Scientist: The target is a chromo domain-containing protein from Rhizoctonia solani: MGEEEYKVEQIIDAKQQQGKWFYLIKWKGYGPEDNSWEPEELLEHSQEEIKRFNQTRLKKACDSAKSL

The starting antibody Fv, numbered sequentially along each chain, is: VH: EVQLQQSGTVLARPGASVKMSCEASGYTFTNYWLHWVKQRPGQGLEWIGAILPDKGTTSYIQKFKGKAKLTAVTSTTSVYMELSSLTNEDSAVYYCTLLPIAPRHDYWGQGTLVTVSA VL: EIVLTQSPVTLSVTPGDSVSLSCRASRDIMEHVHWFQQTSHESPRLLIKYANKLASGIPSRFSGSGSGTDFTLSINSVETEDFGMYFCQQVFDYPLTFGGGTKLEIK

Predicted complex (target, then binder):
């Protein structure tokens, strides 16, 4: 169950690239080296964490359009 | 243990419709996109579409809009794909799959062979 | 729709050779490419995720590199079980897409 279900532990950051939102995900049970930028429309099973992050963090997210 | 069990081989005539199933177990069914992939004999993989069972949200590649229809039944943790107006081009193996979002492992059904012949 | 172009279409090699397979995207997809292997009449399996991360249980002779539009799967010292089909897939945007595949065959 736990090992086979990849749950979002925390959304650390957000950015916009090519007109779409990406969220930097810390995955439950994995270290920071496994953090990944995930496009909004592909995110799964973390709807309440996404909602909470959007309400709290999106206003403060870095608006940098700079790549890298 | 995540498992995706697909329905059996289908022999169909041109113009008919077929509905195949993918029964999921070992994970929270409503939380994950279940994807469908077509593979004709000796050919590559084609992504058809996906369904998120929570609300039944779907996404399809343009080629399969109107051709394929995905539905989900939460009580049996099953997704169904219906292919309509069958032609010889629809003869293929069809996979259901949980594609990886990091760091997730991929899981594939065993495939459903559809053969369309007169 | 994001097009992935794989080359070569077929690669004929002898066991022990090292090879590189190419996947080129029609637009910048960051590192959002997965590589799959299909070596029998069975379902595909994941080899590499996010361009360069080796999937669990995959031998270290497989590796991946690239970002943006150009991606490479490398196999160091091909073994007999490696012959089969290799597909790249983008996971950047819906609709998801696969490359056309590269067939790795014995010479």
């Amino acid at each position: 169950m736990g090992e086979e279900e990849y749950k979002v532990e925390q959304i650390i950051d957000a950015k916009q690239q090519q007109g779409k939102w990406f969220y930097l995900i810390k995955w439950k049970g994995y270290g920071p080296e496994d953090n990944s930028w995930e496009p909004e429309e592909l995110l799964e099973h973390s709807q309440e964490e996404i909602k909470r992050f959007n309400q709290t963090r999106l206003k403060k997210a870095c608006d940098s359009a700079k790549s890298l | 243990e995540v498992q995706l069990q697909q329905s059996g081989t289908v022999l169909a005539r041109p113009g008919a419709s077929v509905k195949m199933s993918c029964e999921a177990s070992g994970y929270t069914f409503t939380n994950y996109w279940l994807h469908w992939v077509k593979q004709r004999p000796g050919q590559g993989l084609e992504w058809i579409g996906a369904i998120l069972p929570d609300k039944g949200t779907t996404s399809y590649i343009q080629k399969f809009k109107g051709k394929a229809k995905l539905t989900a039944v939460t009580s049996t943790t099953s997704v169904y794909m219906e292919l309509s107006s069958l032609t010889n081009e629809d003869s293929a193996v069809y996979y259901c799959t949980l594609l990886p979002i990091a760091p997730r492992h991929d899981y594939w059904g065993q495939g459903t062979l559809v053969t369309v012949s007169a | 729709e994001i097009v992935l172009t794989q080359s070569p279409v077929t690669l004929s090699v002898t066991p022990g050779d090292s090879v590189s397979l190419s996947c080129r995207a029609s637009r910048d997809i960051m590192e959002h490419v997965h590589w799959f292997q299909q070596t029998s009449h069975e379902s595909p399996r994941l080899l590499i995720k996010y361009a360069n991360k080796l999937a669990s249980g995959i031998p270290s002779r497989f590796s991946g590199s690239g970002s943006g539009t150009d991606f490479t799967l490398s196999i160091n010292s091909v073994e007999t079980e490696d012959f089969g089909m290799y597909f790249c897939q983008q996971v950047f945007d819906y609709p998801l897409t696969f490359g056309g595949g590269t067939k790795l065959e014995i010479k």

All structures and binding effects here are computed predictions, not measurements.

Is VH L52→Y / VL K53→R something I'd regret ordering? The CDR-H2 leucine has no steady contact, and the CDR-L2 lysine grazes target E33.

Colleague: No, predicted binding improves, so both swaps carry forward. VH Y52 packs against target E44 and hydrogen-bonds to the backbone of H45, while VL R53 bonds to the backbone of target D34 and N35. Both probably help by reaching backbone their predecessors missed.

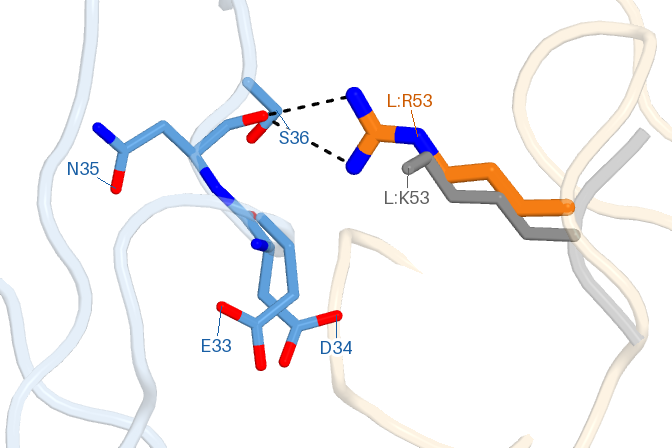
VL K53→R near target E33, D34, N35 and S36, with the old side chain gray, the new one orange and target residues blue. Throughout, dashed lines are the polar contacts of just the one model drawn; the discussion ignores those that don't recur across predictions.

Scientist: VH N31 hydrogen-bonds to target H45, VH P103 in CDR-H3 nestles against target Y6, W27 and Y30, and VL L96 brushes target L42. Is VH N31→D / VH P103→G / VL L96→F an upgrade or a downgrade?

Colleague: A large predicted downgrade, with no reliable bound structure. Glycine may leave that aromatic cluster empty and loosen the loop, but this mutant alone can't assign blame.

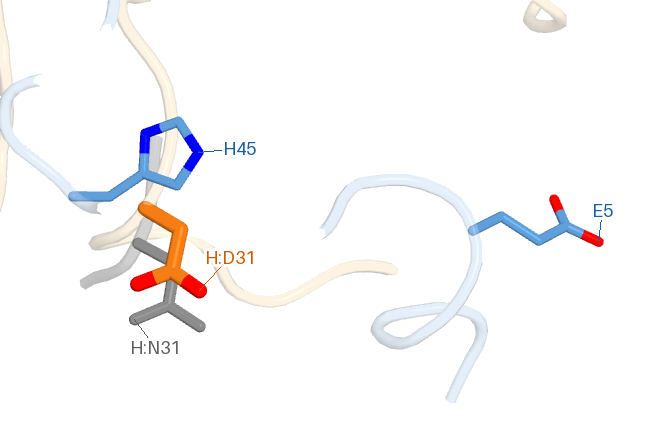
VH N31→D with target E5 and H45.

Scientist: Would VH N31→R / VL R27→K raise or lower binding? The asparagine bonds to target H45, and the CDR-L1 arginine skims target Q18.

Colleague: Neither, in the prediction. VH R31 rests on target H45 without the hydrogen bond, and VL K27 gains one to target Q18. These may offset each other.

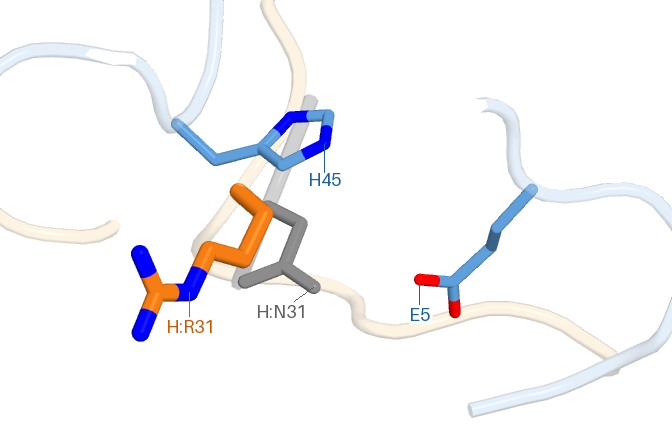
VH N31→R with target E5 and H45.

Scientist: VH Y107 and VL L96 only graze target M1 and L42, respectively. Would VH Y107→L / VL L96→D hurt the grip?

Colleague: Yes, modelled binding weakens. Neither new residue holds a steady contact, and VH Y32 and W33 lose contacts with target E44. A charge near the VH–VL junction might unsettle the loops.

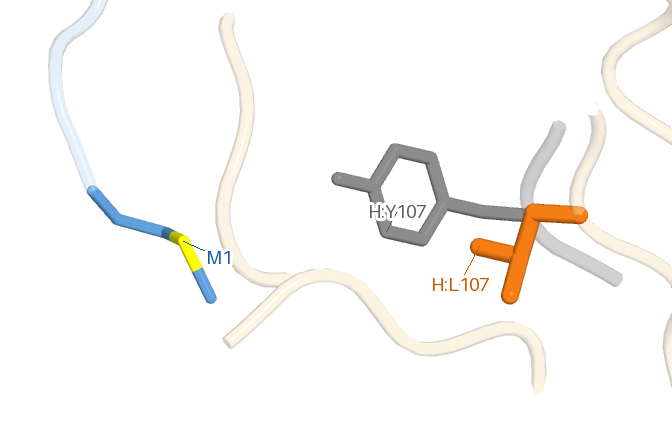
VH Y107→L with target M1.

Scientist: Describe the affinity change from VH T28→R / VH P103→A / VL D28→N. The threonine hydrogen-bonds to target E5, the proline sits in the aromatic cluster, and the aspartate's backbone bonds to target Q18.

Colleague: Predicted affinity falls. VL N28 keeps its bond, but VH R28 loses those to target E5, and VH A103 packs against only Y30 of the cluster. Either loss could be responsible.

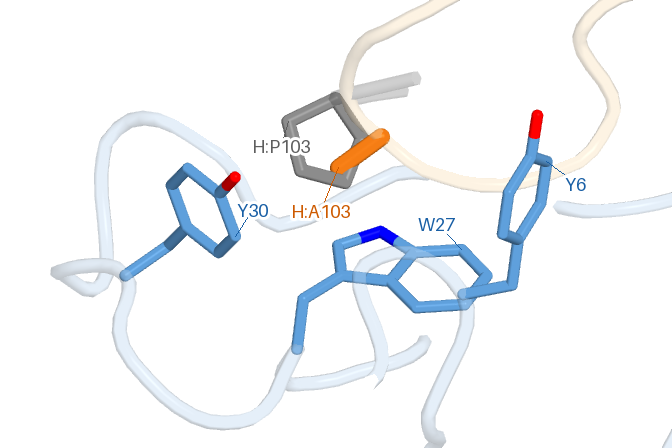
VH P103→A with target Y6, W27 and Y30.

Scientist: Does VH T57→K / VL Y94→F raise, lower or preserve binding? The CDR-H2 threonine has no steady partner, and the CDR-L3 tyrosine lies against target E41 and L42.

Colleague: It raises predicted binding, and both swaps join the best design so far. VH K57 forms a salt bridge with target E44, and VL F94 keeps the tyrosine's packing. VH W33 now bonds to target E41's backbone instead of E44's. Charge pairing on this acidic surface is a plausible cause, though the swaps aren't separated.

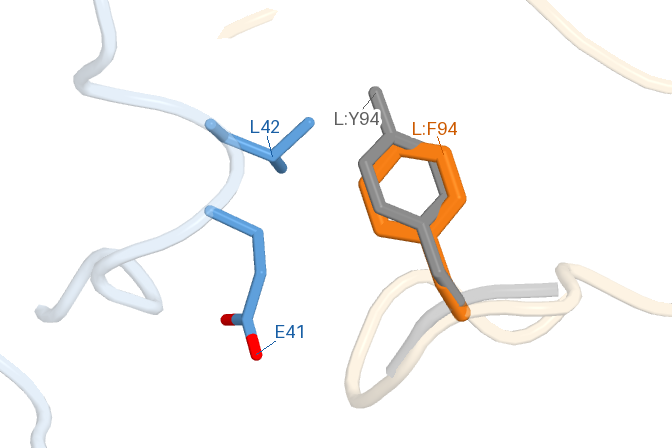
VL Y94→F with target E41 and L42.

Scientist: Would I regret VH I101→H / VL D28→G? The CDR-H3 isoleucine packs against target Y6, W27 and E38, and the aspartate bonds to target Q17 and Q18.

Colleague: Not really; predicted binding is about unchanged. VH H101 packs against target W27 alone, and VL G28 keeps the bond to target Q18, which needs no side chain. The lost contacts appear dispensable here.

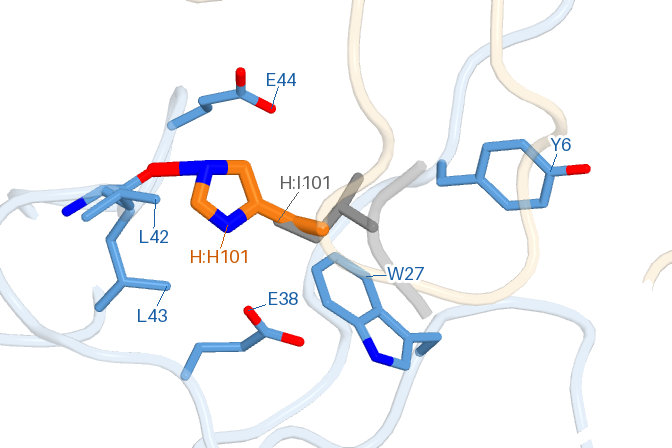
VH I101→H with target Y6, W27, E38, L42, L43 and E44.

Scientist: Is VH W33→Y / VH I101→H / VL H32→N an upgrade or a downgrade? Besides the isoleucine's contacts, the tryptophan covers target L42 and E44 and bonds to E41, while VL H32 packs against target F22 and W37.

Colleague: A predicted downgrade. VH Y33 retains only target E44, and VH H101 meets target Y6 and L42. VL N32 preserves a hydrogen bond to target W37's backbone but loses the packing, and VL M30 slips off target K15 and W37. Smaller side chains probably cover less hydrophobic surface.

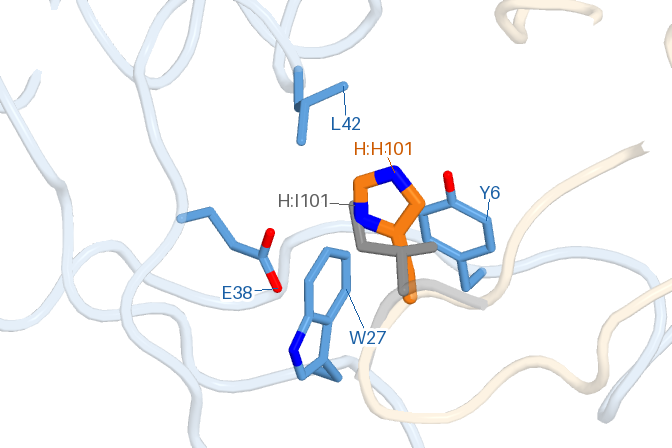
VH I101→H with target Y6, W27, E38 and L42.

Scientist: Would VH Y27→V / VH W33→H / VL H32→W raise or lower binding? The tyrosine has no steady contact, while the other two lie on target L42 and E44, and on F22 and W37.

Colleague: Lower it sharply, by prediction, with no trustworthy pose to inspect. Tryptophan might crowd the VL site, or histidine might underfill the VH one.

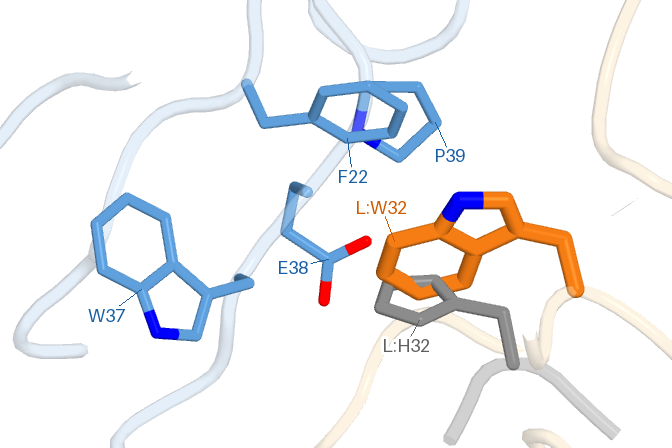
VL H32→W with target F22, W37, E38 and P39.

Scientist: Would just VH I101→H / VL H32→N hurt the grip? They replace the packing on target Y6, W27 and E38, and on F22 and W37.

Colleague: Yes, computed binding weakens even with VH W33 intact. VH H101 hydrogen-bonds to target E38, but VL N32 and M30 again shed packing. Since VH H101 was tolerated earlier, the asparagine is the likelier cost in this setting.

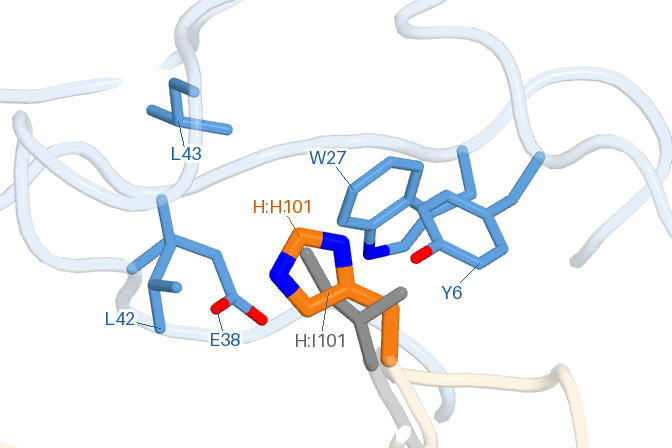
VH I101→H with target Y6, W27, E38, L42 and L43.

Scientist: What happens to affinity with VH I101→T / VH P103→R / VL F92→V? The first two contact the aromatic cluster, and the CDR-L3 phenylalanine spans target Q17, Q18, K20 and F22.

Colleague: Predicted affinity falls steeply, and no dependable complex emerges. Two packing residues shrink while a long, charged one replaces the proline, so several fits may fail together.

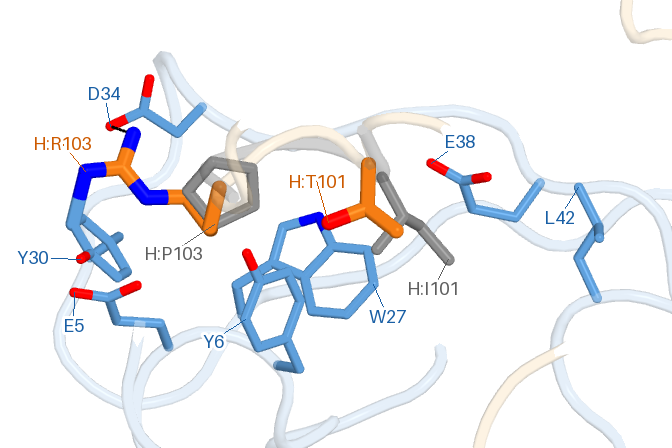
VH P103→R and VH I101→T with target E5, Y6, W27, Y30, D34, E38 and L42.

Scientist: Does VH N31→D / VL L96→F raise, lower or preserve binding? The asparagine contacts target H45, and the leucine now has no steady partner.

Colleague: It preserves predicted binding. VH D31 still leans on target H45, and VL F96 simply takes over target L42 from VL F94. That points to VH P103→G as the cause of the earlier collapse, although the background has since changed.

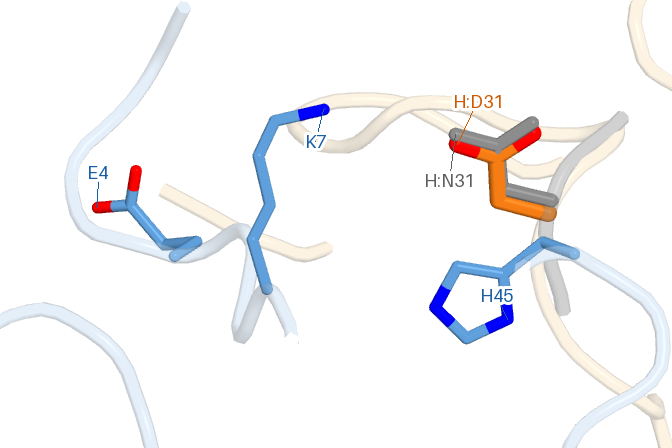
VH N31→D with target E4, K7 and H45.

Scientist: Would I regret VH N31→R / VH P103→I / VH R104→N? These touch target H45, the aromatic cluster, and target E5 and Y6, respectively.

Colleague: Probably; predicted binding gets much worse. VH R31 keeps target H45, VH I103 trades target Y6 for E5 and D34, and VH N104 keeps only Y6. Isoleucine makes contacts, so perhaps the proline's shape matters more than hydrophobicity. Losing positive charge near target E5 could also hurt.

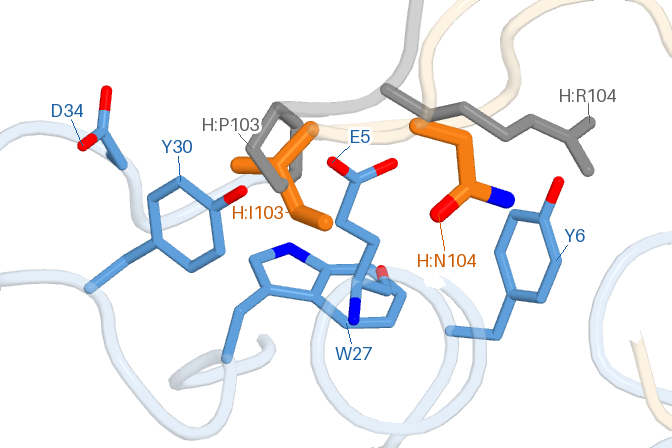
VH P103→I and VH R104→N with target E5, Y6, W27, Y30 and D34.

Scientist: Is VH I101→H / VH A102→G / VL H32→N an upgrade or a downgrade? The isoleucine and histidine pack as before, and the alanine lightly touches target W27, D34, S36 and E38.

Colleague: A predicted upgrade, and all three carry forward. VH H101 packs against target W27, E38 and L42 and hydrogen-bonds to E38, H45 and the L42 backbone. VL N32 keeps its bond to target W37. The other two swaps did worse without the glycine, so it makes the difference here. It hardly touches the target, and probably gives the loop freedom to seat the histidine.

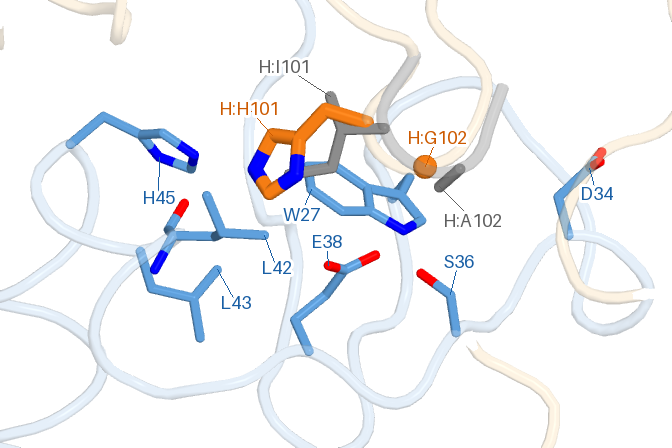
VH I101→H and VH A102→G with target W27, D34, S36, E38, L42, L43 and H45.

Scientist: Would VL D28→T / VL F92→T raise or lower binding? The aspartate bonds to target Q17 and Q18, and the phenylalanine covers those and F22.

Colleague: Neither, most likely. In the model, VL T28 rests on target Q17 and VL T92 retains only target F22. New contacts from VH G102 to target E38 and VL R27 to target Q18 may compensate.

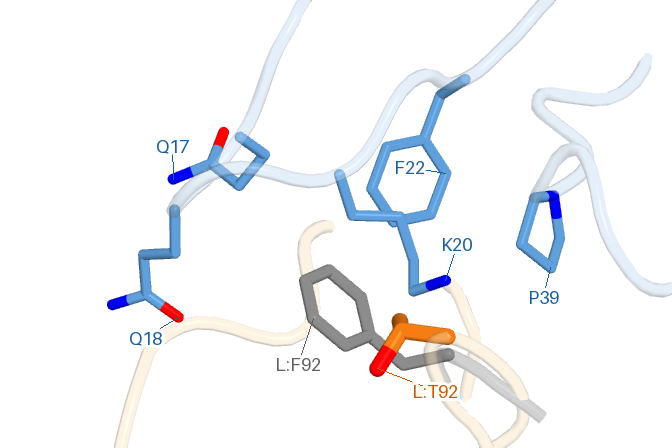
VL F92→T with target Q17, Q18, K20, F22 and P39.

Scientist: Would VH G102→S / VL D93→L hurt the grip? The glycine grazes target W27, S36 and E38, and the CDR-L3 aspartate forms a salt bridge with target K20, close to the like-charged E41.

Colleague: Yes, predicted binding weakens greatly. VH S102 bonds to target D34's backbone, but VL L93 loses the salt bridge, and VH K55 and K57 both lose theirs to target E44. Either the missing charge or a less flexible loop could shift the binder.

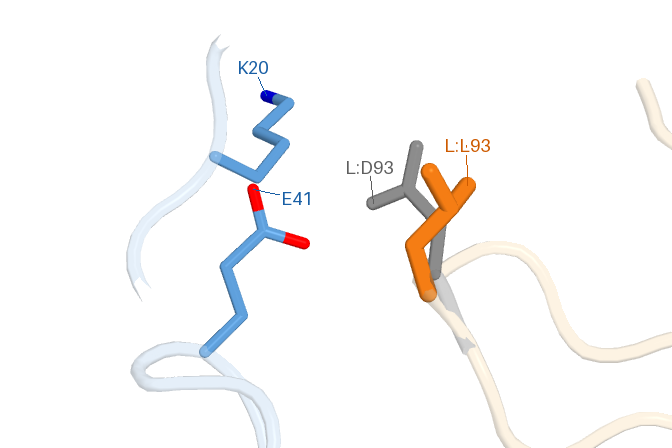
VL D93→L with target K20 and E41.

Scientist: Which design comes out best overall?

Colleague: The one carrying VH L52→Y / T57→K / I101→H / A102→G and VL H32→N / K53→R / Y94→F. It is predicted to bind far better than the start, with moderate confidence in its interface: VH: EVQLQQSGTVLARPGASVKMSCEASGYTFTNYWLHWVKQRPGQGLEWIGAIYPDKGKTSYIQKFKGKAKLTAVTSTTSVYMELSSLTNEDSAVYYCTLLPHGPRHDYWGQGTLVTVSA VL: EIVLTQSPVTLSVTPGDSVSLSCRASRDIMENVHWFQQTSHESPRLLIKYANRLASGIPSRFSGSGSGTDFTLSINSVETEDFGMYFCQQVFDFPLTFGGGTKLEIK

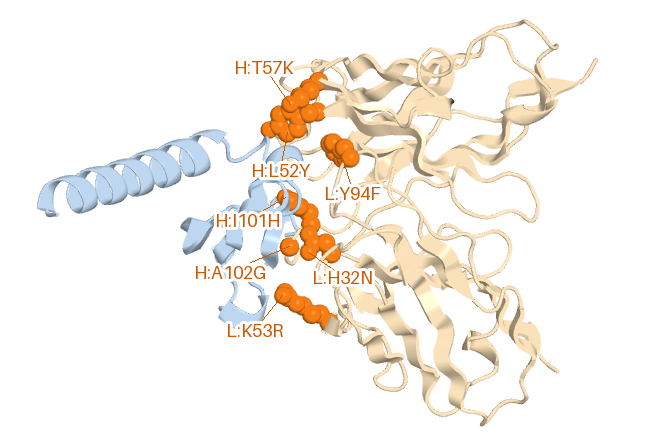
The final complex, with the target pale blue, the binder pale orange and changed side chains as orange spheres.

Scientist: What does this target want from a binder?

Colleague: The predictions favor proline at VH 103 against target Y6, W27 and Y30, with VH R104 alongside. Around target L42, E44 and H45, they favor aromatics at VH 33, VH 52 and VL 94, with lysines at VH 55 and 57 pairing with E44. Histidine at VH 101 pays off with glycine at 102. VL R53 and N32 supply hydrogen bonds to the target backbone, and VL D93 pairs with target K20.

VH 31 and VL 28 look tolerant. Avoid replacing VH P103, shrinking VH W33, putting an acid at VL 96, stripping the charge from VL 93, or using VL N32 without the VH glycine, remembering that these warnings come from combined swaps.